The binder covered a mixed surface on a starfish (Asteroidea) phospholipase A2: a patch of aromatic and aliphatic side chains, with a glutamate at one edge and, at the other, a C-terminal loop offering exposed backbone and further nonpolar groups. All structures and binding outcomes described here were computed, and none came from an assay.

The target sequence: MKIFLLLVAVTLVSGKQIGTSNILQFNSMNACSVGISYSQAISDYLGYGCYCGFGGSGTPVDETDKCCETHDNCYKAATSNGCSMIDRYTIEYDYQTITGSDGKCQITCKAQADYDANDQDAQCKAFMCNCDREGAECFAKKRPTFNPKYIGWSNLFCWW

The starting binder sequence: NEELKKKLKKEYLEKIKYVRKEYLELKEESKGKDSEKIDELYELALAIINRNYRISLKRVEKQ

Folding the sequences together gives this model.
Amino acid sequence: MKIFLLLVAVTLVSGKQIGTSNILQFNSMNACSVGISYSQAISDYLGYGCYCGFGGSGTPVDETDKCCETHDNCYKAATSNGCSMIDRYTIEYDYQTITGSDGKCQITCKAQADYDANDQDAQCKAFMCNCDREGAECFAKKRPTFNPKYIGWSNLFCWW
Amino acid sequence: NEELKKKLKKEYLEKIKYVRKEYLELKEESKGKDSEKIDELYELALAIINRNYRISLKRVEKQ
């Protein structure tokens, strides 16, 4: 029972044990790239503005939100890049994060050619990893625009 | 105001309906594969939608 395990382990928005799907891998990239905790990345970016999180509509509220619009569009292209509909949410790709001597997080996605030749999902894995890497790098670059007032922003306020 | 609260409730219910629809489709298509992962993602999505609704309500009530 996942709910009971979460009550013990994590005080996050969800209180859930963190899995290894690409959505949760993306959150790990965001945490490293921006330099914040895993739980803070969930709190900051899942439900931010008009495009960060579930759904997306209207005008992005700032440059941070534009990162999410771009990321959403990358995900829409997944089915043209070797992914099934379910893969967009469940694929587990290979990637590495390394904090260099300068304290900066480097995200490296495994290239399609480096996957096992028998891995039928290699194209999808590489594609989804790059979508997430670009999103995480965008969040880091645009972090100065981040405003907590846009956490939990209603789509009602996205049509101005 | 009360009209805005009604719109926020409608938005919330539509997001819940959407996520439930996606969840059921994923469970059917997976045929048992990744079932635990799909359940975890669903519970996370619900938690985020609930939190965001509460934040939006507080914003309206402070106006």
């Amino acid at each position: 029972m996942k709910i009971f395990l979460l009550l013990v382990a994590v005080t996050l928005v969800s209180g859930k044990q963190i899995g290894t799907s690409n959505i949760l891998q993306f959150n790990s990239m965001n945490a490293c790239s921006v330099g914040i905790s895993y739980s803070q990345a969930i709190s900051d970016y899942l439900g931010y503005g008009c495009y960060c999180g579930f759904g997306g509509s209207g005008t992005p509220v700032d440059e941070t939100d534009k990162c999410c619009e771009t990321h959403d569009n990358c995900y829409k292209a997944a089915t043209s890049n070797g992914c099934s509909m379910i893969d967009r949410y469940t694929i587990e790709y290979d990637y590495q994060t390394i904090t260099g001597s300068d304290g900066k997080c480097q995200i490296t996605c495994k290239a399609q050619a480096d996957y096992d030749a028998n891995d039928q999902d290699a194209q999808c894995k590489a594609f989804m990893c790059n979508c997430d890497r670009e999103g995480a790098e965008c969040f880091a670059k645009k972090r100065p625009t981040f405003n907590p007032k846009y956490i939990g922003w209603s789509n009602l306020f996205c049509w101005w | 105001n009360e009209e805005l609260k009604k719109k926020l409730k409608k938005e919330y219910l539509e997001k819940i309906k959407y996520v439930r629809k996606e969840y059921l489709e994923l469970k059917e298509e997976s045929k048992g594969k990744d079932s635990e992962k799909i359940d975890e993602l669903y519970e996370l999505a619900l938690a985020i939608i609930n939190r965001n609704y509460r934040i939006s309500l507080k914003r309206v009530e402070k106006q």

This 63-residue minibinder had two helices. The first ran from the target's Leu156 and Phe157 to its Ile86, while the second passed from the target's Glu92 across Phe54 to the backbone around Gly152. Each trial made edits to the parent, the best binder up to that point, and was judged against it. Edits were carried forward only when the design improved.

The first trial, Ala45Lys with Ser56Gln, was predicted to boost binding greatly. Lys45 lay against the target's Phe54, as alanine had. Gln56 kept serine's hydrogen bond to the target's Gly152 backbone and also reached Ser154. Nearby, binder Leu44 met Phe54, though binder Arg59 lost its bond to Gly152. The longer side chains may have filled the interface better, but neither could be credited alone. This design became the parent.

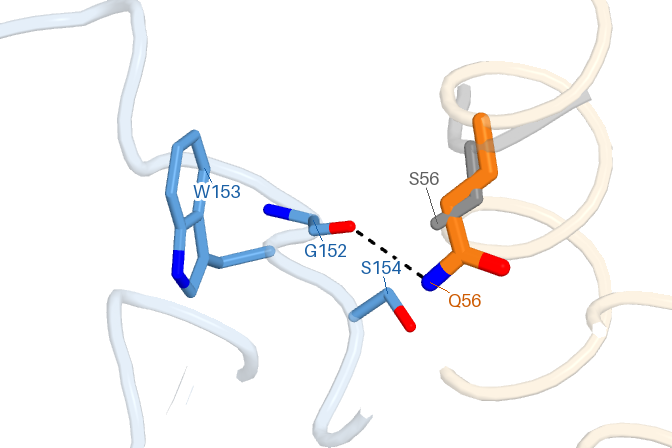
Ser56Gln, with the old side chain in gray, the new one in orange and target Gly152, Trp153 and Ser154 in blue. These views use one predicted model apiece and draw its polar contacts as dashes; the text goes by what most predictions agree on, which may be fewer bonds.

Leu8Tyr with Glu22Val was predicted to diminish binding sharply. Leu8 had rested on the target's Leu156, and tyrosine spread onto Ser154 and Phe157 as well, while binder Leu4 lost Phe157. Val22 gave up glutamate's faint contact with target Tyr89, and binder Leu44 left Phe54. The larger ring may have gained its contacts at a neighbor's expense.

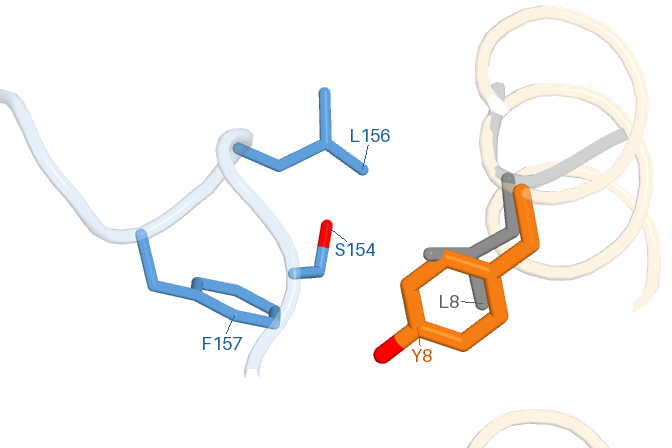
Leu8Tyr beside target Ser154, Leu156 and Phe157.

With Leu8Phe, Arg20Lys, Asp34Phe and Lys45Ala, the design was less likely to bind, by the model. Phe8 spread over the target's loop as tyrosine had, Phe34 stayed on target Thr90, and position 20 remained outside the interface. The binder shifted, and its positions 44 and 45 both lost target Phe54. That was consistent with a role for lysine's long hydrocarbon stem in covering the ring, though the reversal was not tested alone.

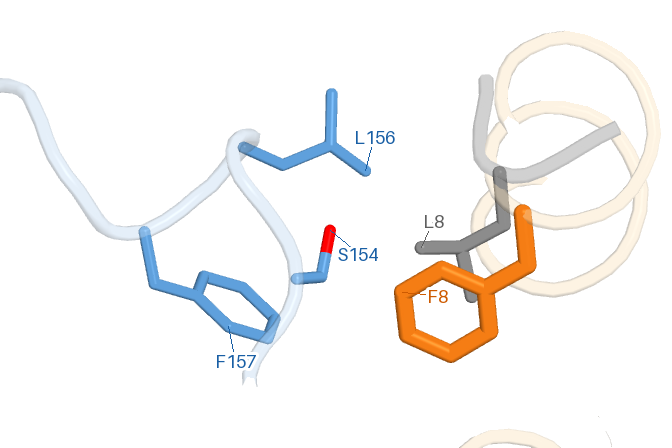
Leu8Phe with target Ser154, Leu156 and Phe157.

Asp34Glu and Arg54Ser were predicted to be harmless, though without benefit. Asp34 had leaned on the target's Thr90, whereas glutamate only brushed it and Ile86. Ser54 dropped arginine's marginal contact with target Met1. Neither of the old contacts appeared to contribute much, and the parent was kept.

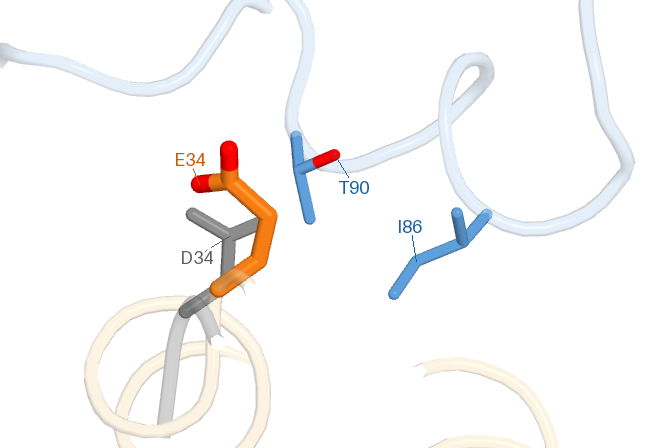
Asp34Glu near target Ile86 and Thr90.

The combination of Glu22Thr, Asp34Tyr, Arg51Glu and Ile55Glu was predicted to be very harmful. The binder could not be placed reliably, so its new contacts were unknown. In the parent, Arg51 had hydrogen-bonded to the backbone of target Ser43 and Leu46, while the other edited residues lay by target Tyr89, Thr90 and Ile151. Glutamate cannot donate to backbone carbonyls as arginine does, which offered one plausible cause.

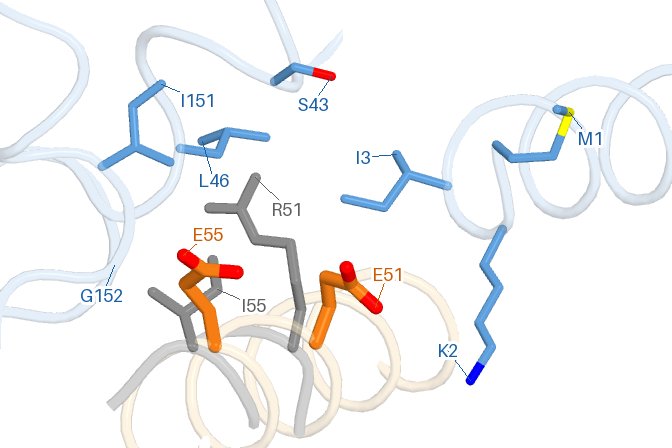
Arg51Glu and Ile55Glu, with target residues including Ser43, Leu46 and Ile151.

Leu4Trp, Ser30Val, Lys45Ser and Arg51Ser left the design far less likely to bind, by the model. Again no dependable arrangement emerged. Serine was probably too short to replace either Lys45 on target Phe54 or Arg51 at the target's backbone. Added bulk at position 4, formerly on target Phe157, or at position 30, near target Ile86, could also have contributed.

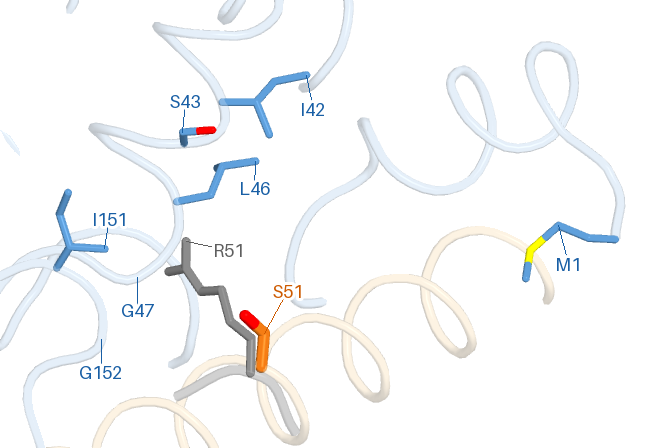
Arg51Ser, with target residues including Ser43, Leu46 and Gly47.

Pairing Leu8Val with Glu11Pro was predicted to diminish binding severely. The shorter valine only grazed the target's Leu156. Glu11 had hydrogen-bonded to target Ser154 and the Asn155 backbone, whereas proline merely touched Asn155. Binder Leu4 also lost target Phe157. Proline lacks the amide hydrogen that a helix relies on, so it may have disturbed this whole stretch.

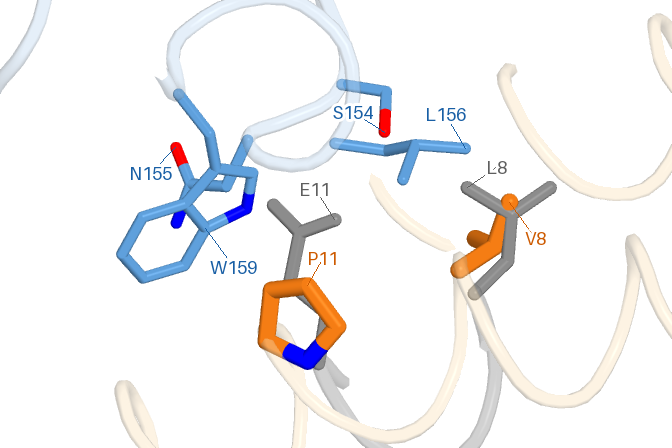
Glu11Pro and Leu8Val opposite target Ser154, Asn155, Leu156 and Trp159.

A trial of Glu11Gln, Asp34Glu, Glu40Pro and Arg59Tyr was predicted to be strongly harmful. Arg59 had bonded to the backbone of target Lys149 and Ile151, but tyrosine lay against Trp153 and Phe157 instead. Gln11 exchanged glutamate's hydrogen bonds for contact with target Leu156. Glu34 moved onto target Ile86, close to the like charge of Asp87, and Pro40 met target Gly19 from within a helix. Lost bonds, repulsion and helix strain were all possible causes.

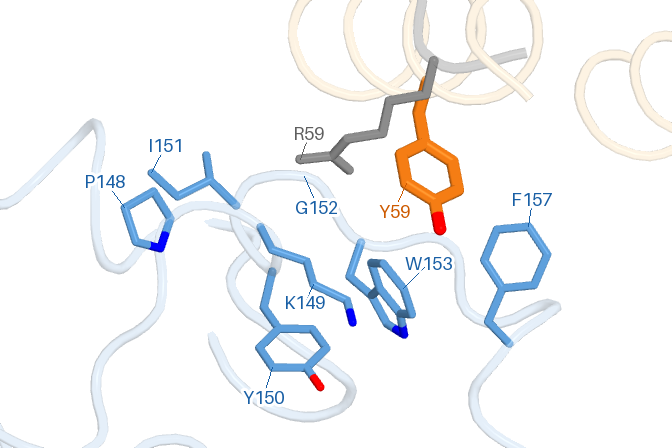
Arg59Tyr beside the target's Pro148 to Trp153 segment and Phe157.

Glu40Gly together with Asn52Asp made the design more likely to bind, by the model. Glu40 had skimmed target Thr20, and glycine sat loosely by Ser14, Gln17 and Ile18. Asp52 stayed against target Gly152, like asparagine. Elsewhere, binder Ala47, Arg51 and Arg54 gained contact with target Val10, Leu7 and Ile3, respectively. Removing the glutamate may have let the target's N-terminal segment approach, although the edits were not separated. Both passed into the new parent.

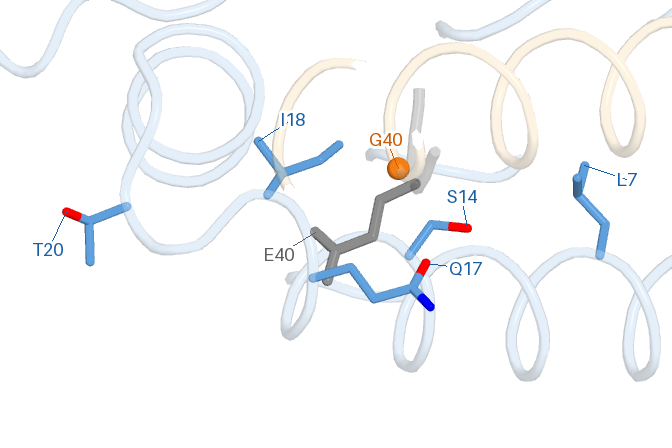
Glu40Gly with target Leu7, Ser14, Gln17, Ile18 and Thr20.

Ile48Tyr and Ile55Phe were predicted to diminish binding. Ile48 had bridged the target's Leu46 and Phe54, while tyrosine kept Leu46 but turned toward Ile42 and Ser43. Phe55 made firmer contact with target Ile151 than isoleucine had. Binder Leu41 and Leu44 also left Phe54, suggesting that the new contacts did not repay the uncovering of that ring.

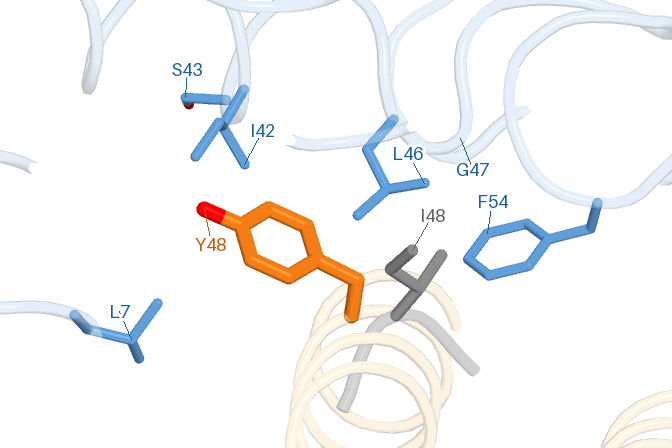
Ile48Tyr among target residues including Ile42, Ser43, Leu46 and Phe54.

After Glu11Asp and Leu26Asn, the design was about as likely to bind as the parent, by the model. Aspartate, one methylene shorter, lost the hydrogen bonds to target Ser154 and Asn155, and binder Lys7 left target Leu156. Asn26 still touched target Ile86, as leucine had. The bonds made by Glu11 thus seemed dispensable, at least while an acidic residue remained there. The edits were not kept.

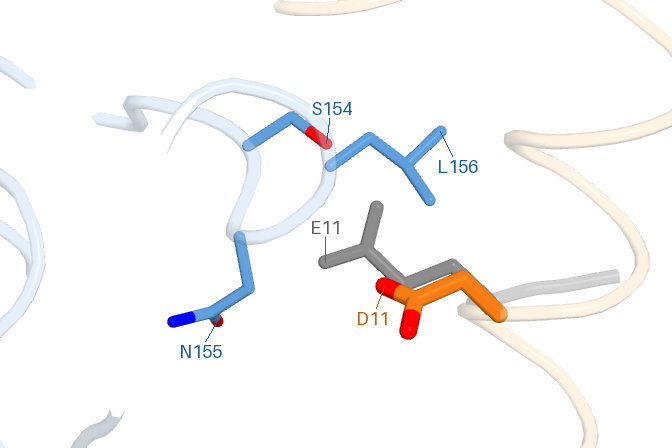
Glu11Asp opposite target Ser154, Asn155 and Leu156.

Leu8Gly, Leu41Tyr, Gln56Glu and Arg59Val were predicted to be highly harmful as a set. The complex was too uncertain for its contacts to be read. In the parent, Leu8 had covered target Leu156, Leu41 had met target Phe54 and Tyr89, and Gln56 and Arg59 had bonded to the target's backbone between Pro148 and Gly152. Glycine offers no side chain, and those of glutamate and valine donate no hydrogen bonds, so several supports probably went at once.

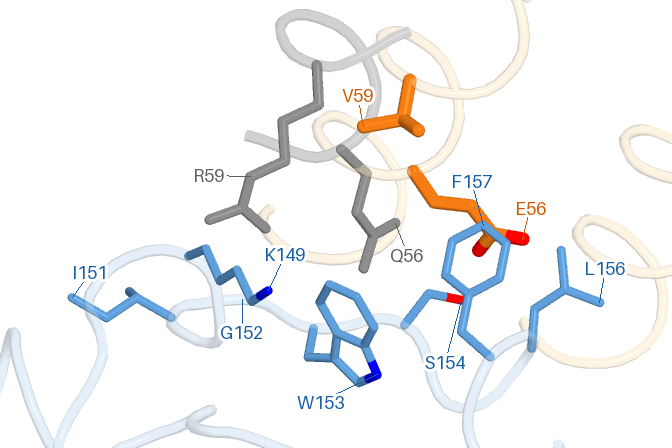
Arg59Val and Gln56Glu, with target residues including Lys149, Ile151, Gly152 and Ser154.

The edits Lys7Phe, Lys37Tyr, Leu41Phe and Glu43His made binding much less likely, by the model. Lys37 had formed a salt bridge with target Glu92 and a hydrogen bond to the Thr90 backbone, and tyrosine kept neither. Phe41 held target Tyr89 but traded Phe54 for Ile23, while His43 lost glutamate's faint contacts. Phe7 stayed on target Leu156, yet binder Leu4 and Leu8 came off that loop. Aromatic bulk appeared a poor exchange for these interactions.

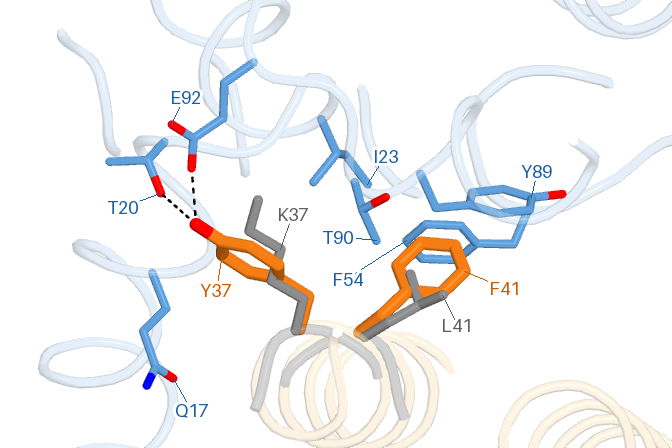
Lys37Tyr and Leu41Phe, with target residues including Phe54, Tyr89, Thr90 and Glu92.

Gly40Ala with Arg54Gly was predicted to leave binding essentially unchanged. Neither new residue held a lasting contact. Binder positions 51 and 54 lost target Ile3, and Ala47 lost target Val10, which cast doubt on the N-terminal contacts as the source of the earlier gain. Binder Leu41 also moved from target Phe54 to Ile23 without evident cost. The parent stood.

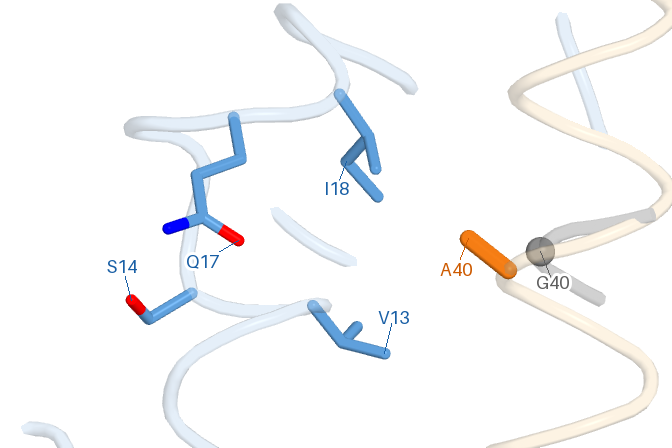
Gly40Ala near target Val13, Ser14, Gln17 and Ile18.

Lys15His and Lys37Met were predicted to diminish binding greatly. His15 lost only a glancing contact with target Asn155. Met37 lay against target Ser21 and Thr90 but made neither the salt bridge to Glu92 nor the bond to the Thr90 backbone. Methionine has much of lysine's length without its charge, so this trial, like the one containing Lys37Tyr, pointed to the ammonium group as the likely loss.

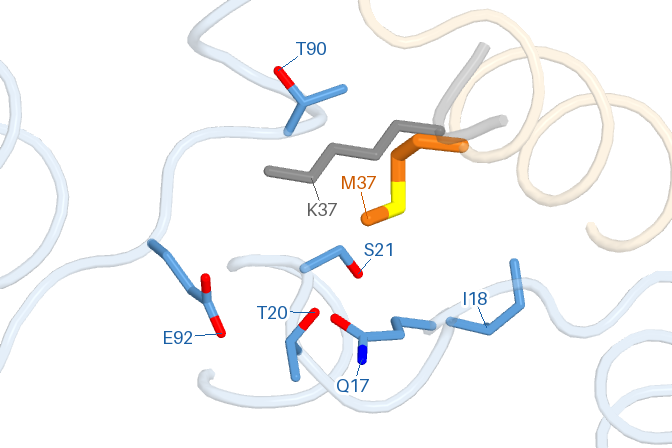
Lys37Met among target residues including Ser21, Thr90 and Glu92.

Taken together, Lys7Met, Glu29Met, Glu36Lys and Tyr42His were predicted to be helpful. Met7 took over lysine's contact with target Leu156, and Met29 brushed target Met85 and Ile86, where glutamate had made no stable contact. Lys36 lost a faint touch on target Gln17 and Ile18, and position 42 stayed clear of the interface. Binder Glu22 settled onto target Tyr89, though a few nonpolar contacts lapsed elsewhere. Methionine may have suited its nonpolar neighbors better than the charged residues did, but the contacts singled out no edit. This design became the parent.

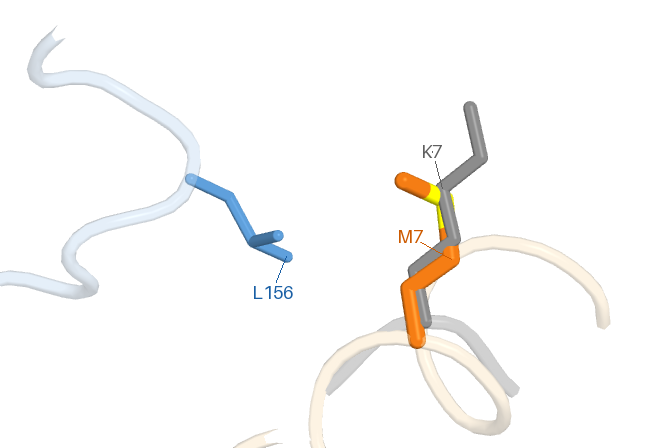
Lys7Met beside target Leu156.

With Lys15Arg and Asp34Gly, binding became far less likely, by the model. Arg15 turned a slight contact with target Asn155 into a hydrogen bond, while binder Glu11 fitted less closely against that residue. Gly34 retained only a trace of aspartate's contact with target Thr90. These changes did not explain so large an effect, although glycine may have loosened the loop between the binder's helices.

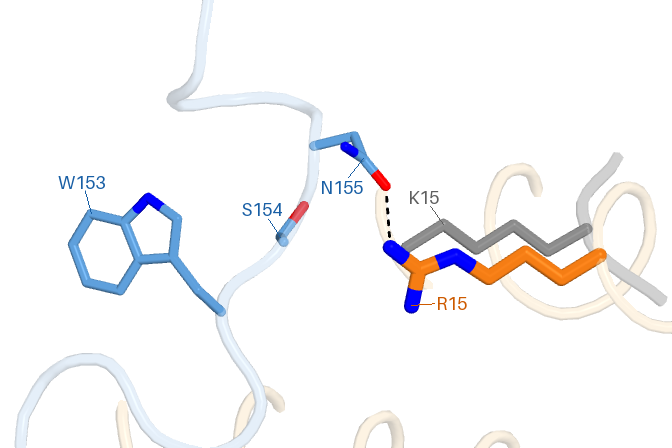
Lys15Arg with target Trp153, Ser154 and Asn155.

Glu11Leu combined with Lys45Ile was predicted to be very harmful. Leu11 rested on target Asn155 and Leu156 without glutamate's hydrogen bonds. Ile45 still met target Phe54, but binder Ile48 lost that ring, and Glu22 no longer lay against target Tyr89. Since aspartate had shed the same bonds harmlessly, the lost charge or crowding by the branched isoleucine seemed likelier causes.

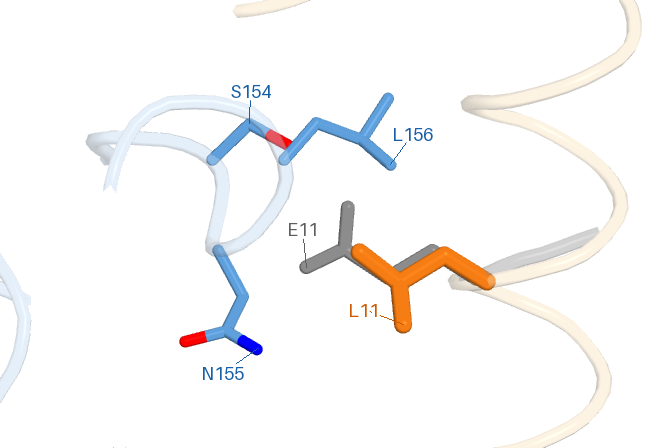
Glu11Leu with target Ser154, Asn155 and Leu156, the old binder superimposed on the new pose.

The best design overall was the parent formed in the sixteenth trial. It carried Lys7Met, Glu29Met, Glu36Lys, Glu40Gly, Tyr42His, Ala45Lys, Asn52Asp and Ser56Gln. By the model, it was far more likely to bind than the starting design, and its interface was predicted with confidence.

Its sequence: NEELKKMLKKEYLEKIKYVRKEYLELKEMSKGKDSKKIDGLHELKLAIINRDYRIQLKRVEKQ

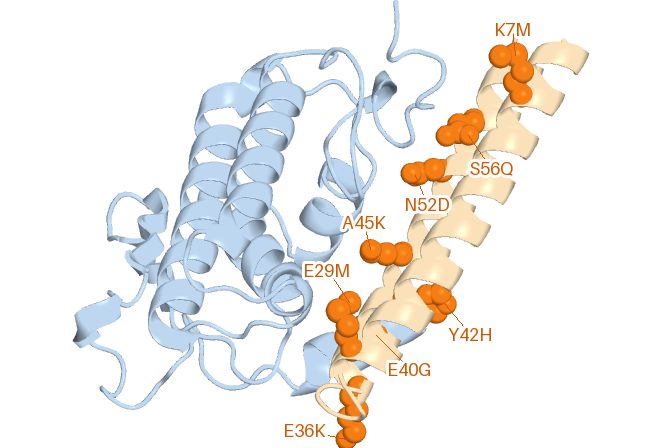
The whole final complex, with the target in pale blue, the binder in pale orange and the side chains that differ from the start as orange spheres.

The predictions favored a nonpolar center flanked by long hydrogen-bond donors, though every role was inferred from edits made in groups. In the center, binder Leu44, Ile48 and the unbranched Lys45 covered the target's Leu46 and Phe54 patch, with binder Glu22, Leu26 and Leu41 around target Tyr89. On one side, a lysine at position 37 paired with target Glu92 and the Thr90 backbone. On the other, binder Arg51 bonded to the target's backbone at Ser43 and Leu46, Gln56 at Gly152, and Arg59 at Lys149 and Ile151. Against target Leu156 and Phe157, the favored designs kept leucines at positions 4 and 8, accepted methionine at 7, and had an acidic residue nearby at 11.

The predictions disfavored designs that removed the positive side chains at binder positions 37, 51 or 59, put aromatic rings at 4, 8, 41 or 48, or introduced proline into a helix or glycine at loop position 34. Position 54, by contrast, tolerated much smaller residues. Added contacts generally counted for less in the model than preserving the salt bridge, the backbone bonds of the second helix and the cover over the target's Phe54.